# Shaping a minibinder around a target phenylalanine

A phenylalanine sits on a helix of the target, offering its ring to a binder amid acidic and small polar residues. The target is the bifunctional adenosylcobinamide kinase/adenosylcobinamide-phosphate guanylyltransferase of Kitasatospora purpeofusca, possibly just one domain of it, and the binder is a helical minibinder of 69 residues. All structures and binding effects here are computed, and however reasonable they look, none has been measured.

Target sequence: MITLVLGGRRSGKSDIAQEVVGSGPVTYLATLVADTPVTEARVARHRSVRPASWRVVEEPREIAAVLRASEGTVLVEDLTGWVGNDVEGADFESLAFALGSRAGDTVLVSEDVSAVRGRLPAAEERYYDRLGELNQIVSRMAQRVLYVVAARAVEVPRWHPEGSGIVPLDARPGYGLPSA

Starting binder: DAIRIENLYNAMLYLFPENAKEIKKRYKKIKKKFDGDDKKILKEVMKLFVEARKKKSKEKIKKFAKKAN

Co-folded model of the target and the binder:
């Protein structure tokens, strides 16, 4: 089963993703490398709040290989950092293959690119275009997509224009899903 | 196995849109040929994914060579 957890910065998406995987054995796949005092402190804090039973794998680039080699549940934190580590070289096709071919559950954390405001330098625009593309690939594969805002989560359903037997979310006009 | 088969199929259609008609055709044949054997279907769909990726790479190289001329 594939679950995608989307949200803005400081939305609480990491906490929600940890609740989704629960208290069982998990491989925590960290894409952020502790290479500065700031990132070292962030990594250390994340370690102090997650269950000690979780296996931690720090891999900034080859996440598809880690997914293929890992049994059981994997929590990927996060796709945002993964794309940022190598904007042009991040291999979305290898990731999609690993996600689709593995037997274990996968929970992936990513940033919603619609939260980005204003005109950006070309390199940053390219990054967000790539991340947005990846979010769509993973969302199309996922059985569950959660949108997180202010520590609350909404499940975002697949859109089916033909109404092929899937009941739409019971949302009234003007009663909104978060900017999905 | 059925979930993994669907995940890979959906990913292929999105990642390789230029080959979508051929992917759909071969997917239907795989499902018909191995009906009731999800392990075999999964294995063949994984092969199809790898083949579709290789085909896209060859097409990209061919377009690049034409632009250089």
């Amino acid at each position: 089963m594939i679950t995608l957890v989307l949200g803005g910065r400081r939305s609480g998406k990491s906490d929600i993703a940890q609740e989704v995987v629960g208290s069982g054995p998990v491989t925590y796949l960290a894409t952020l490398v502790a290479d500065t005092p700031v990132t070292e402190a962030r990594v250390a804090r994340h370690r102090s709040v997650r269950p000690a039973s979780w296996r931690v794998v720090e891999e900034p680039r080859e996440i598809a290989a880690v997914l293929r080699a890992s049994e059981g549940t994997v929590l990927v934190e996060d796709l945002t950092g993964w794309v940022g580590n190598d904007v042009e070289g991040a291999d979305f096709e290898s990731l999609a293959f690993a996600l689709g071919s593995r037997a274990g559950d996968t929970v992936l954390v990513s940033e919603d690119v619609s939260a980005v405001r204003g005109r950006l330098p070309a390199a940053e625009e390219r990054y967000y275009d790539r991340l947005g593309e990846l979010n769509q690939i993973v969302s199309r594969m996922a059985q569950r997509v959660l949108y997180v805002v202010a520590a609350r989560a909404v499940e975002v359903p697949r859109w089916h224009p033909e109404g092929s037997g899937i009941v739409p979310l019971d949302a009234r006009p003007g009663y909104g899903l978060p900017s999905a | 196995d059925a979930i993994r088969i669907e995940n890979l199929y959906n990913a292929m259609l999105y990642l390789f849109p230029e080959n979508a008609k051929e992917i759909k055709k071969r997917y239907k044949k795989i499902k018909k040929k191995f009906d009731g054997d999800d392990k075999k279907i999964l294995k063949e769909v994984m092969k199809l994914f790898v083949e579709a990726r290789k085909k896209k790479s060859k097409e990209k190289i061919k377009k690049f060579a034409k632009k250089a001329n």

That phenylalanine is F97. The binder surrounds it with L8 from helix 1 and M46, F49 and V50 from helix 3. Helix 1 also runs along target I137, R140 and M141, while helix 3 reaches the acidic D91 and E93. Each step makes one or more mutations in the template, meaning the best design so far, and is judged against it.

## Step 1: M46Q

Binder M46, in helix 3, rests against target F97 and S101. With glutamine in its place, predicted binding is stronger.

Q46 still touches the ring and now forms a hydrogen bond with S101. Glutamine has about the reach of methionine but ends in an amide, which probably suits this border between an aromatic ring and a hydroxyl group. M46Q enters the template.

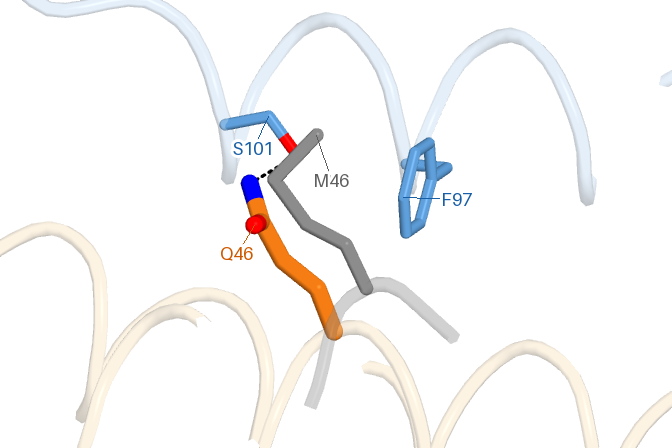
M46Q beside target F97 and S101, with the old side chain in gray, the new one in orange and target residues in blue. In every panel, a dashed line is a polar contact in that particular model; some don't hold up in repeat predictions, and the text doesn't count them.

## Step 2: R4Q and L13M

Both positions are in helix 1. R4 lies along target G100, S101, R102 and A103 and hydrogen bonds to the S101 backbone, whereas L13 has no lasting contact with the target. The modelled interface improves.

Q4 keeps the arginine's contacts and adds a hydrogen bond to the R102 backbone; M13 stays out of the interface. The added bond and the removal of a positive charge near R102 are plausible reasons, but the two mutations are not tested separately. Both are carried forward.

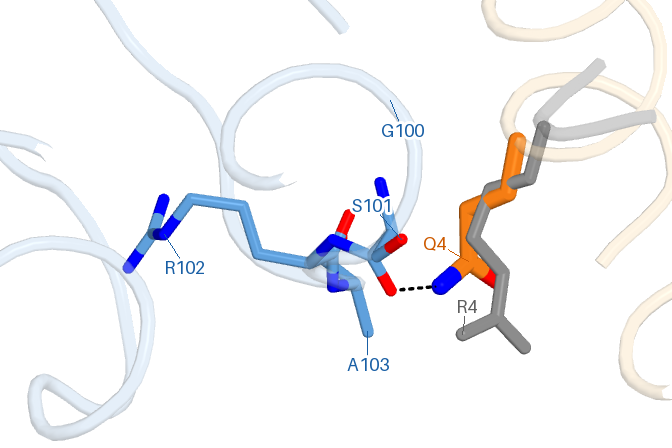
R4Q with target G100, S101, R102 and A103.

## Step 3: L15T

L15, in helix 1, spans target E93 and I137. Threonine here is predicted to impair binding severely.

T15 touches E93 but no longer reaches I137. A shorter, more polar side chain likely leaves that hydrophobic surface uncovered, and threonine is also less favorable in a helix. The template keeps leucine.

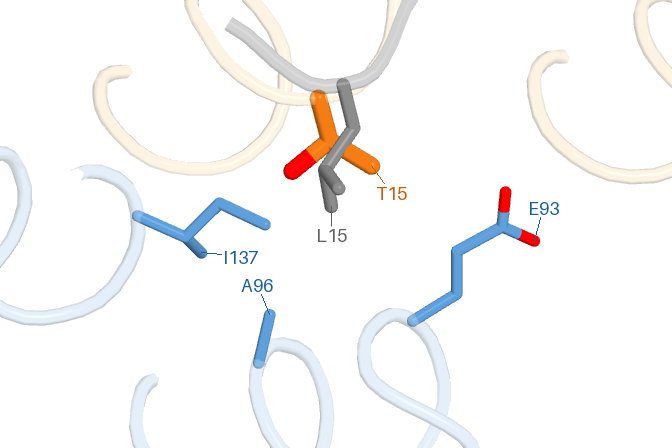
L15T with target E93, A96 and I137.

## Step 4: F16H

F16, in the loop after helix 1, leans on target E93. Predicted affinity is lower with histidine.

H16 hydrogen bonds to E93, and binder F49 gains contact with target A96. An exposed hydrogen bond competes with water, so it may not repay the lost packing of the phenyl ring. F16 stays.

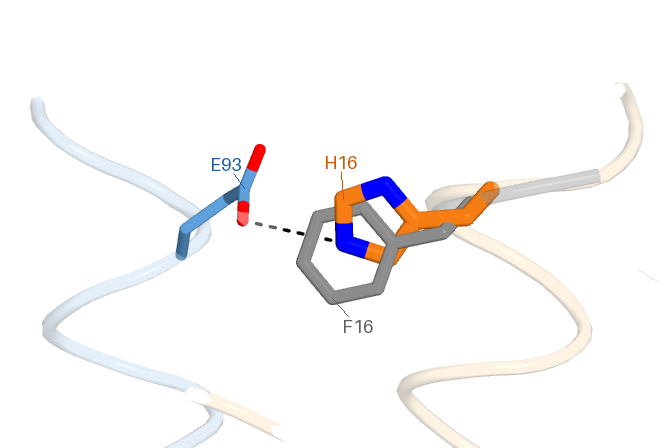
F16H next to target E93.

## Step 5: A2S

Binder A2, at the start of helix 1, makes no sustained contact with the target. Serine is predicted to be neutral.

S2 is equally uninvolved, so its hydroxyl presumably just meets water. The template is unchanged.

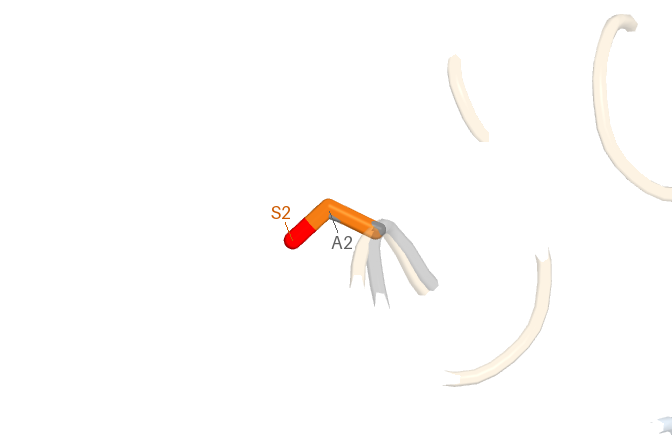
A2S, with no target residue near enough to draw.

## Step 6: I3S

I3, in helix 1, only grazes target Q143. When it becomes serine, the modelled interface deteriorates.

S3 has no stable contact with the target, and neighboring Q4 loses its packing against S101. So light a contact hardly explains the result, though serine may also loosen this end of the helix. Isoleucine remains.

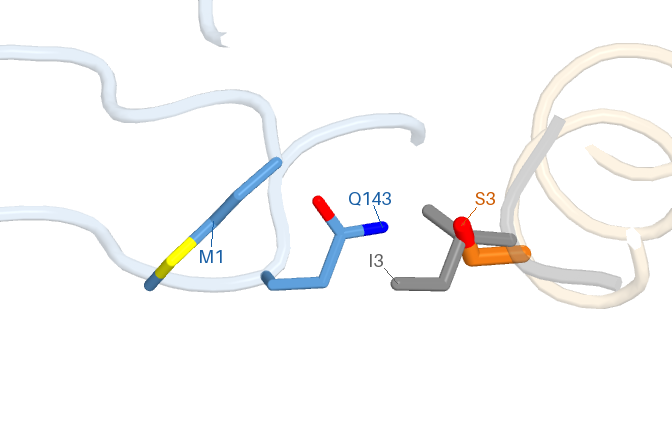
I3S with target M1 and Q143.

## Step 7: R53M

R53, in helix 3, forms salt bridges with target D91 and E93, lies against E93 and hydrogen bonds to S94. Methionine is predicted to be strongly deleterious.

M53 touches E93 and F97 but makes none of the polar bonds. Elsewhere, F49 trades target E93 for A96, and N7 loses contact with target I2. The likely cause is that nonpolar packing cannot replace a positive charge beside two carboxylates. R53 is retained.

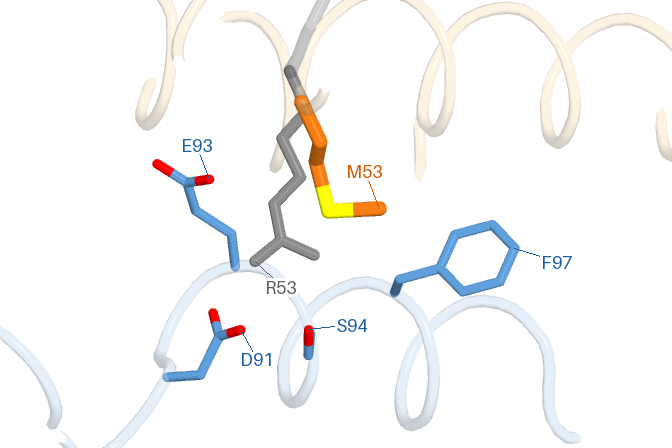
R53M among target D91, E93, S94 and F97.

## Step 8: N7F and F49I

N7, in helix 1, touches target I2 and hydrogen bonds to Q143. F49, in helix 3, sits against target E93 and F97. With both replaced, predicted binding is far weaker.

The binder cannot be placed reliably, so there are no new contacts to read. Phenylalanine may crowd position 7, or isoleucine may underfill the space at 49; this step cannot tell them apart. Neither is kept.

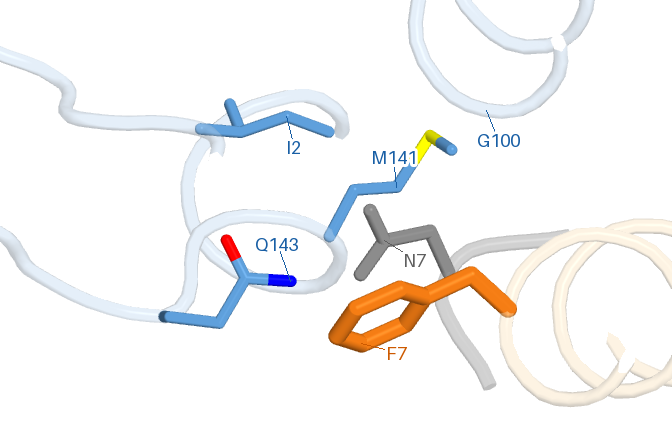
N7F with target I2, G100, M141 and Q143.

## Step 9: E6N

E6, in helix 1, does not consistently touch the target. Asparagine leaves predicted affinity about the same.

N6 finds no regular partner either, suggesting that the charge here matters little. The template keeps E6.

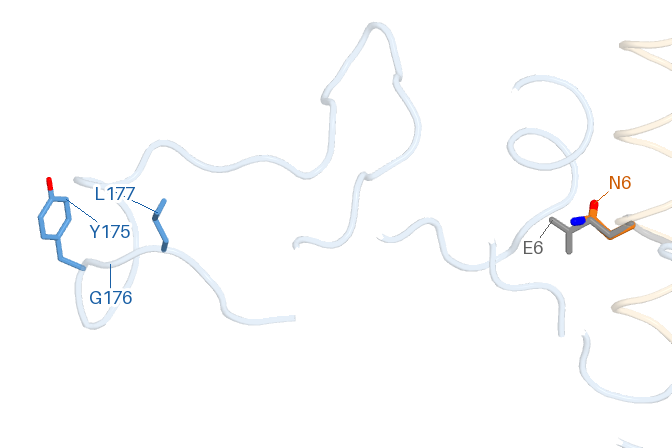
E6N near target Y175, G176 and L177.

## Step 10: N7S

Binder N7, which contacts target I2 and hydrogen bonds to Q143, now changes alone. Serine is predicted to be beneficial.

S7 gives up I2 but keeps the bond to Q143, nestles against M141 and hydrogen bonds to its backbone. Other contacts shift too: binder I3 gains target Q143, N10 gains R140 and F49 gains A96, while Q4 loses its packing with S101, R102 and A103. The smaller side chain probably lets helix 1 settle closer to M141 while still offering a hydrogen-bonding group. N7S joins the template.

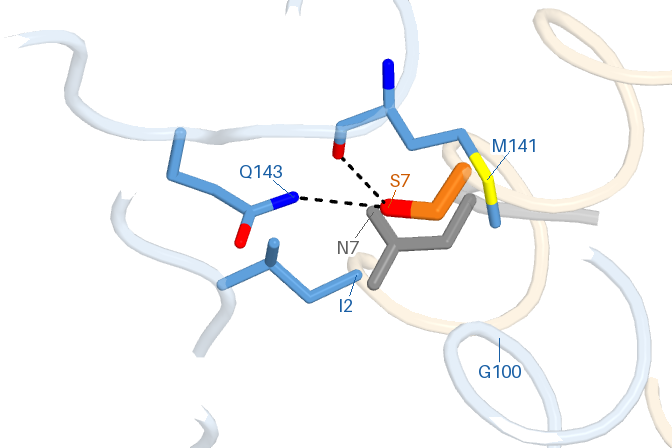
N7S with target I2, G100, M141 and Q143.

## Step 11: Y27F and K32E

Y27 and K32 belong to helix 2, and neither engages the target. Predicted binding is essentially unchanged by the pair.

F27 and E32 also stay clear, which likely explains why losing a hydroxyl and reversing a charge do so little. Neither is adopted.

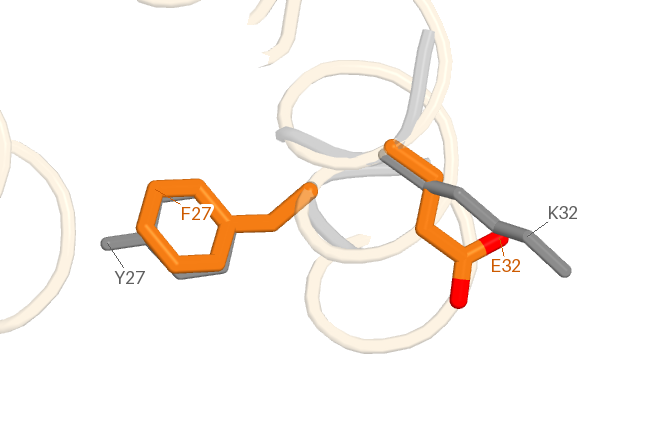
Y27F and K32E, with no target residue close enough to show.

## Step 12: A2K

Binder A2, still outside the interface, becomes lysine. The modelled interface is no better and no worse.

Despite its length, K2 makes no persistent contact. As with serine, the position appears tolerant, and alanine stays.

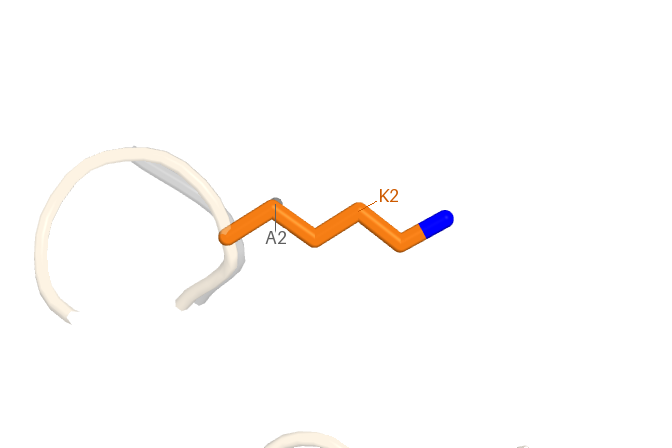
A2K, with no target residue within drawing range.

## Step 13: L15V and F16E

L15 contacts target E93 and I137, and the adjacent F16 contacts E93. Predicted affinity is much lower after the double mutation.

No dependable model of the complex emerges. Valine, like threonine, may be too short to reach I137, and glutamate would put a negative charge beside E93. Either or both could be responsible, and the pair is dropped.

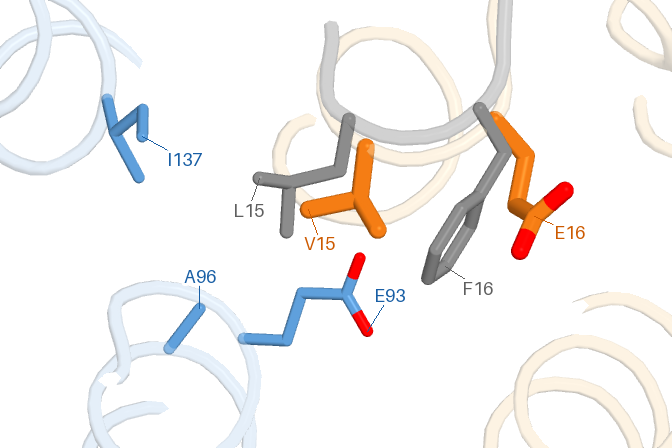
L15V and F16E with target E93, A96 and I137.

## Step 14: K32E

K32, away from the interface in helix 2, is now mutated by itself. The charge reversal is predicted to be neutral.

E32 does not engage the target, in agreement with step 11. The template is left as it is.

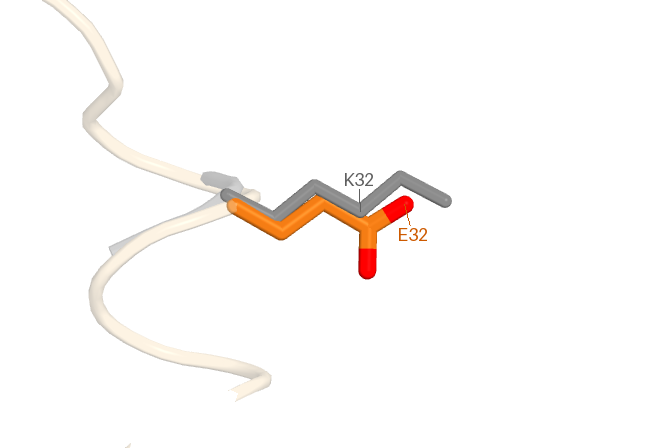
K32E, with no target residue nearby to display.

## Step 15: Q46E and F49L

In helix 3, Q46 touches target F97 and hydrogen bonds to S101, while F49 covers E93, A96 and F97. Together the mutations are predicted to impair binding greatly.

The binder's placement becomes uncertain. A carboxylate beside F97 may be costly, and leucine may cover less than the aromatic ring does, but their shares are unknown. Both are discarded.

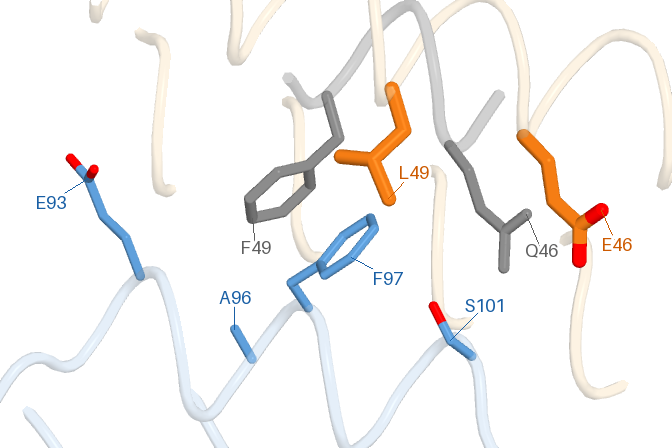
Q46E and F49L with target E93, A96, F97 and S101.

## Step 16: I3K and R53K

I3 now rests on target Q143, and R53 bonds with D91, E93 and S94. With lysine at both positions, predicted binding is about as strong as before.

K3 still touches Q143. K53 keeps the salt bridge to D91, the hydrogen bond to S94 and the packing with E93, though it loses the salt bridge to E93. Set beside R53M and I3S, this suggests that positive charge matters at 53 and some side-chain bulk at 3, although opposing effects could be cancelling. The template does not change.

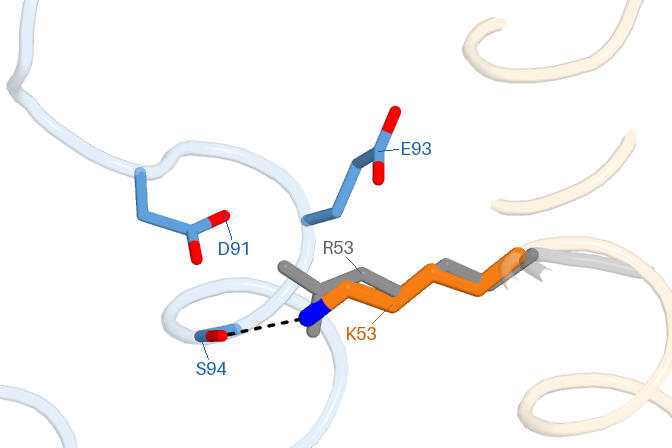
R53K with target D91, E93 and S94.

## Step 17: Q46D

Q46, which touches target F97 and hydrogen bonds to S101, becomes aspartate. The modelled interface deteriorates sharply.

D46 makes the same contacts and the only loss is between binder F49 and target A96, so contacts alone do not explain so large an effect. Partly burying a negative charge beside F97 is a likely cost, and would also fit the result with Q46E in step 15. Glutamine stays.

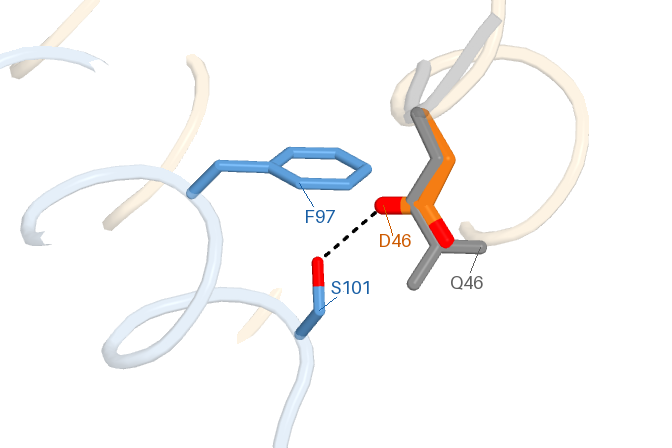
Q46D beside target F97 and S101.

## The resulting design

The best design is the template from step 10, carrying R4Q, S7 in place of N7, L13M and M46Q. Its predicted binding is far stronger than that of the starting binder, and its interface is modelled with confidence.

Final binder: DAIQIESLYNAMMYLFPENAKEIKKRYKKIKKKFDGDDKKILKEVQKLFVEARKKKSKEKIKKFAKKAN

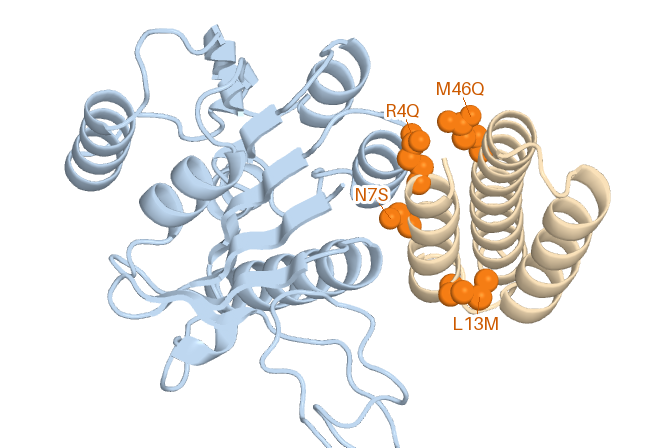
The whole final complex, with the target in pale blue, the binder in pale orange and side chains that differ from the start as orange spheres.

## What this target wants from a binder

The predictions favor a hydrophobic core around target F97, I137 and M141. Binder L8, F49 and V50 enclose F97, A11 meets M141, and Y14 and L15 cover I137. Of these, only leucine at 15 is tested alone. F49 changes only in pairs, both with much weaker predicted binding, and the others are never varied.

At the edges, the predictions favor uncharged hydrogen-bonding side chains: glutamine at 46 for target S101, a small serine at 7 for M141 and Q143, and, less certainly, glutamine at 4 for the S101 and R102 backbone. The acidic D91 and E93 call for arginine or possibly lysine at 53, with binder K56 also pairing with E93 and F16 resting against it.

The changes to avoid, by these predictions, are an acid at 46, loss of the positive charge at 53, a short branched residue at 15, a polar replacement for F16 and serine at 3. Binder positions 2, 6, 27 and 32 tolerate the mutations tried, with no predicted gain.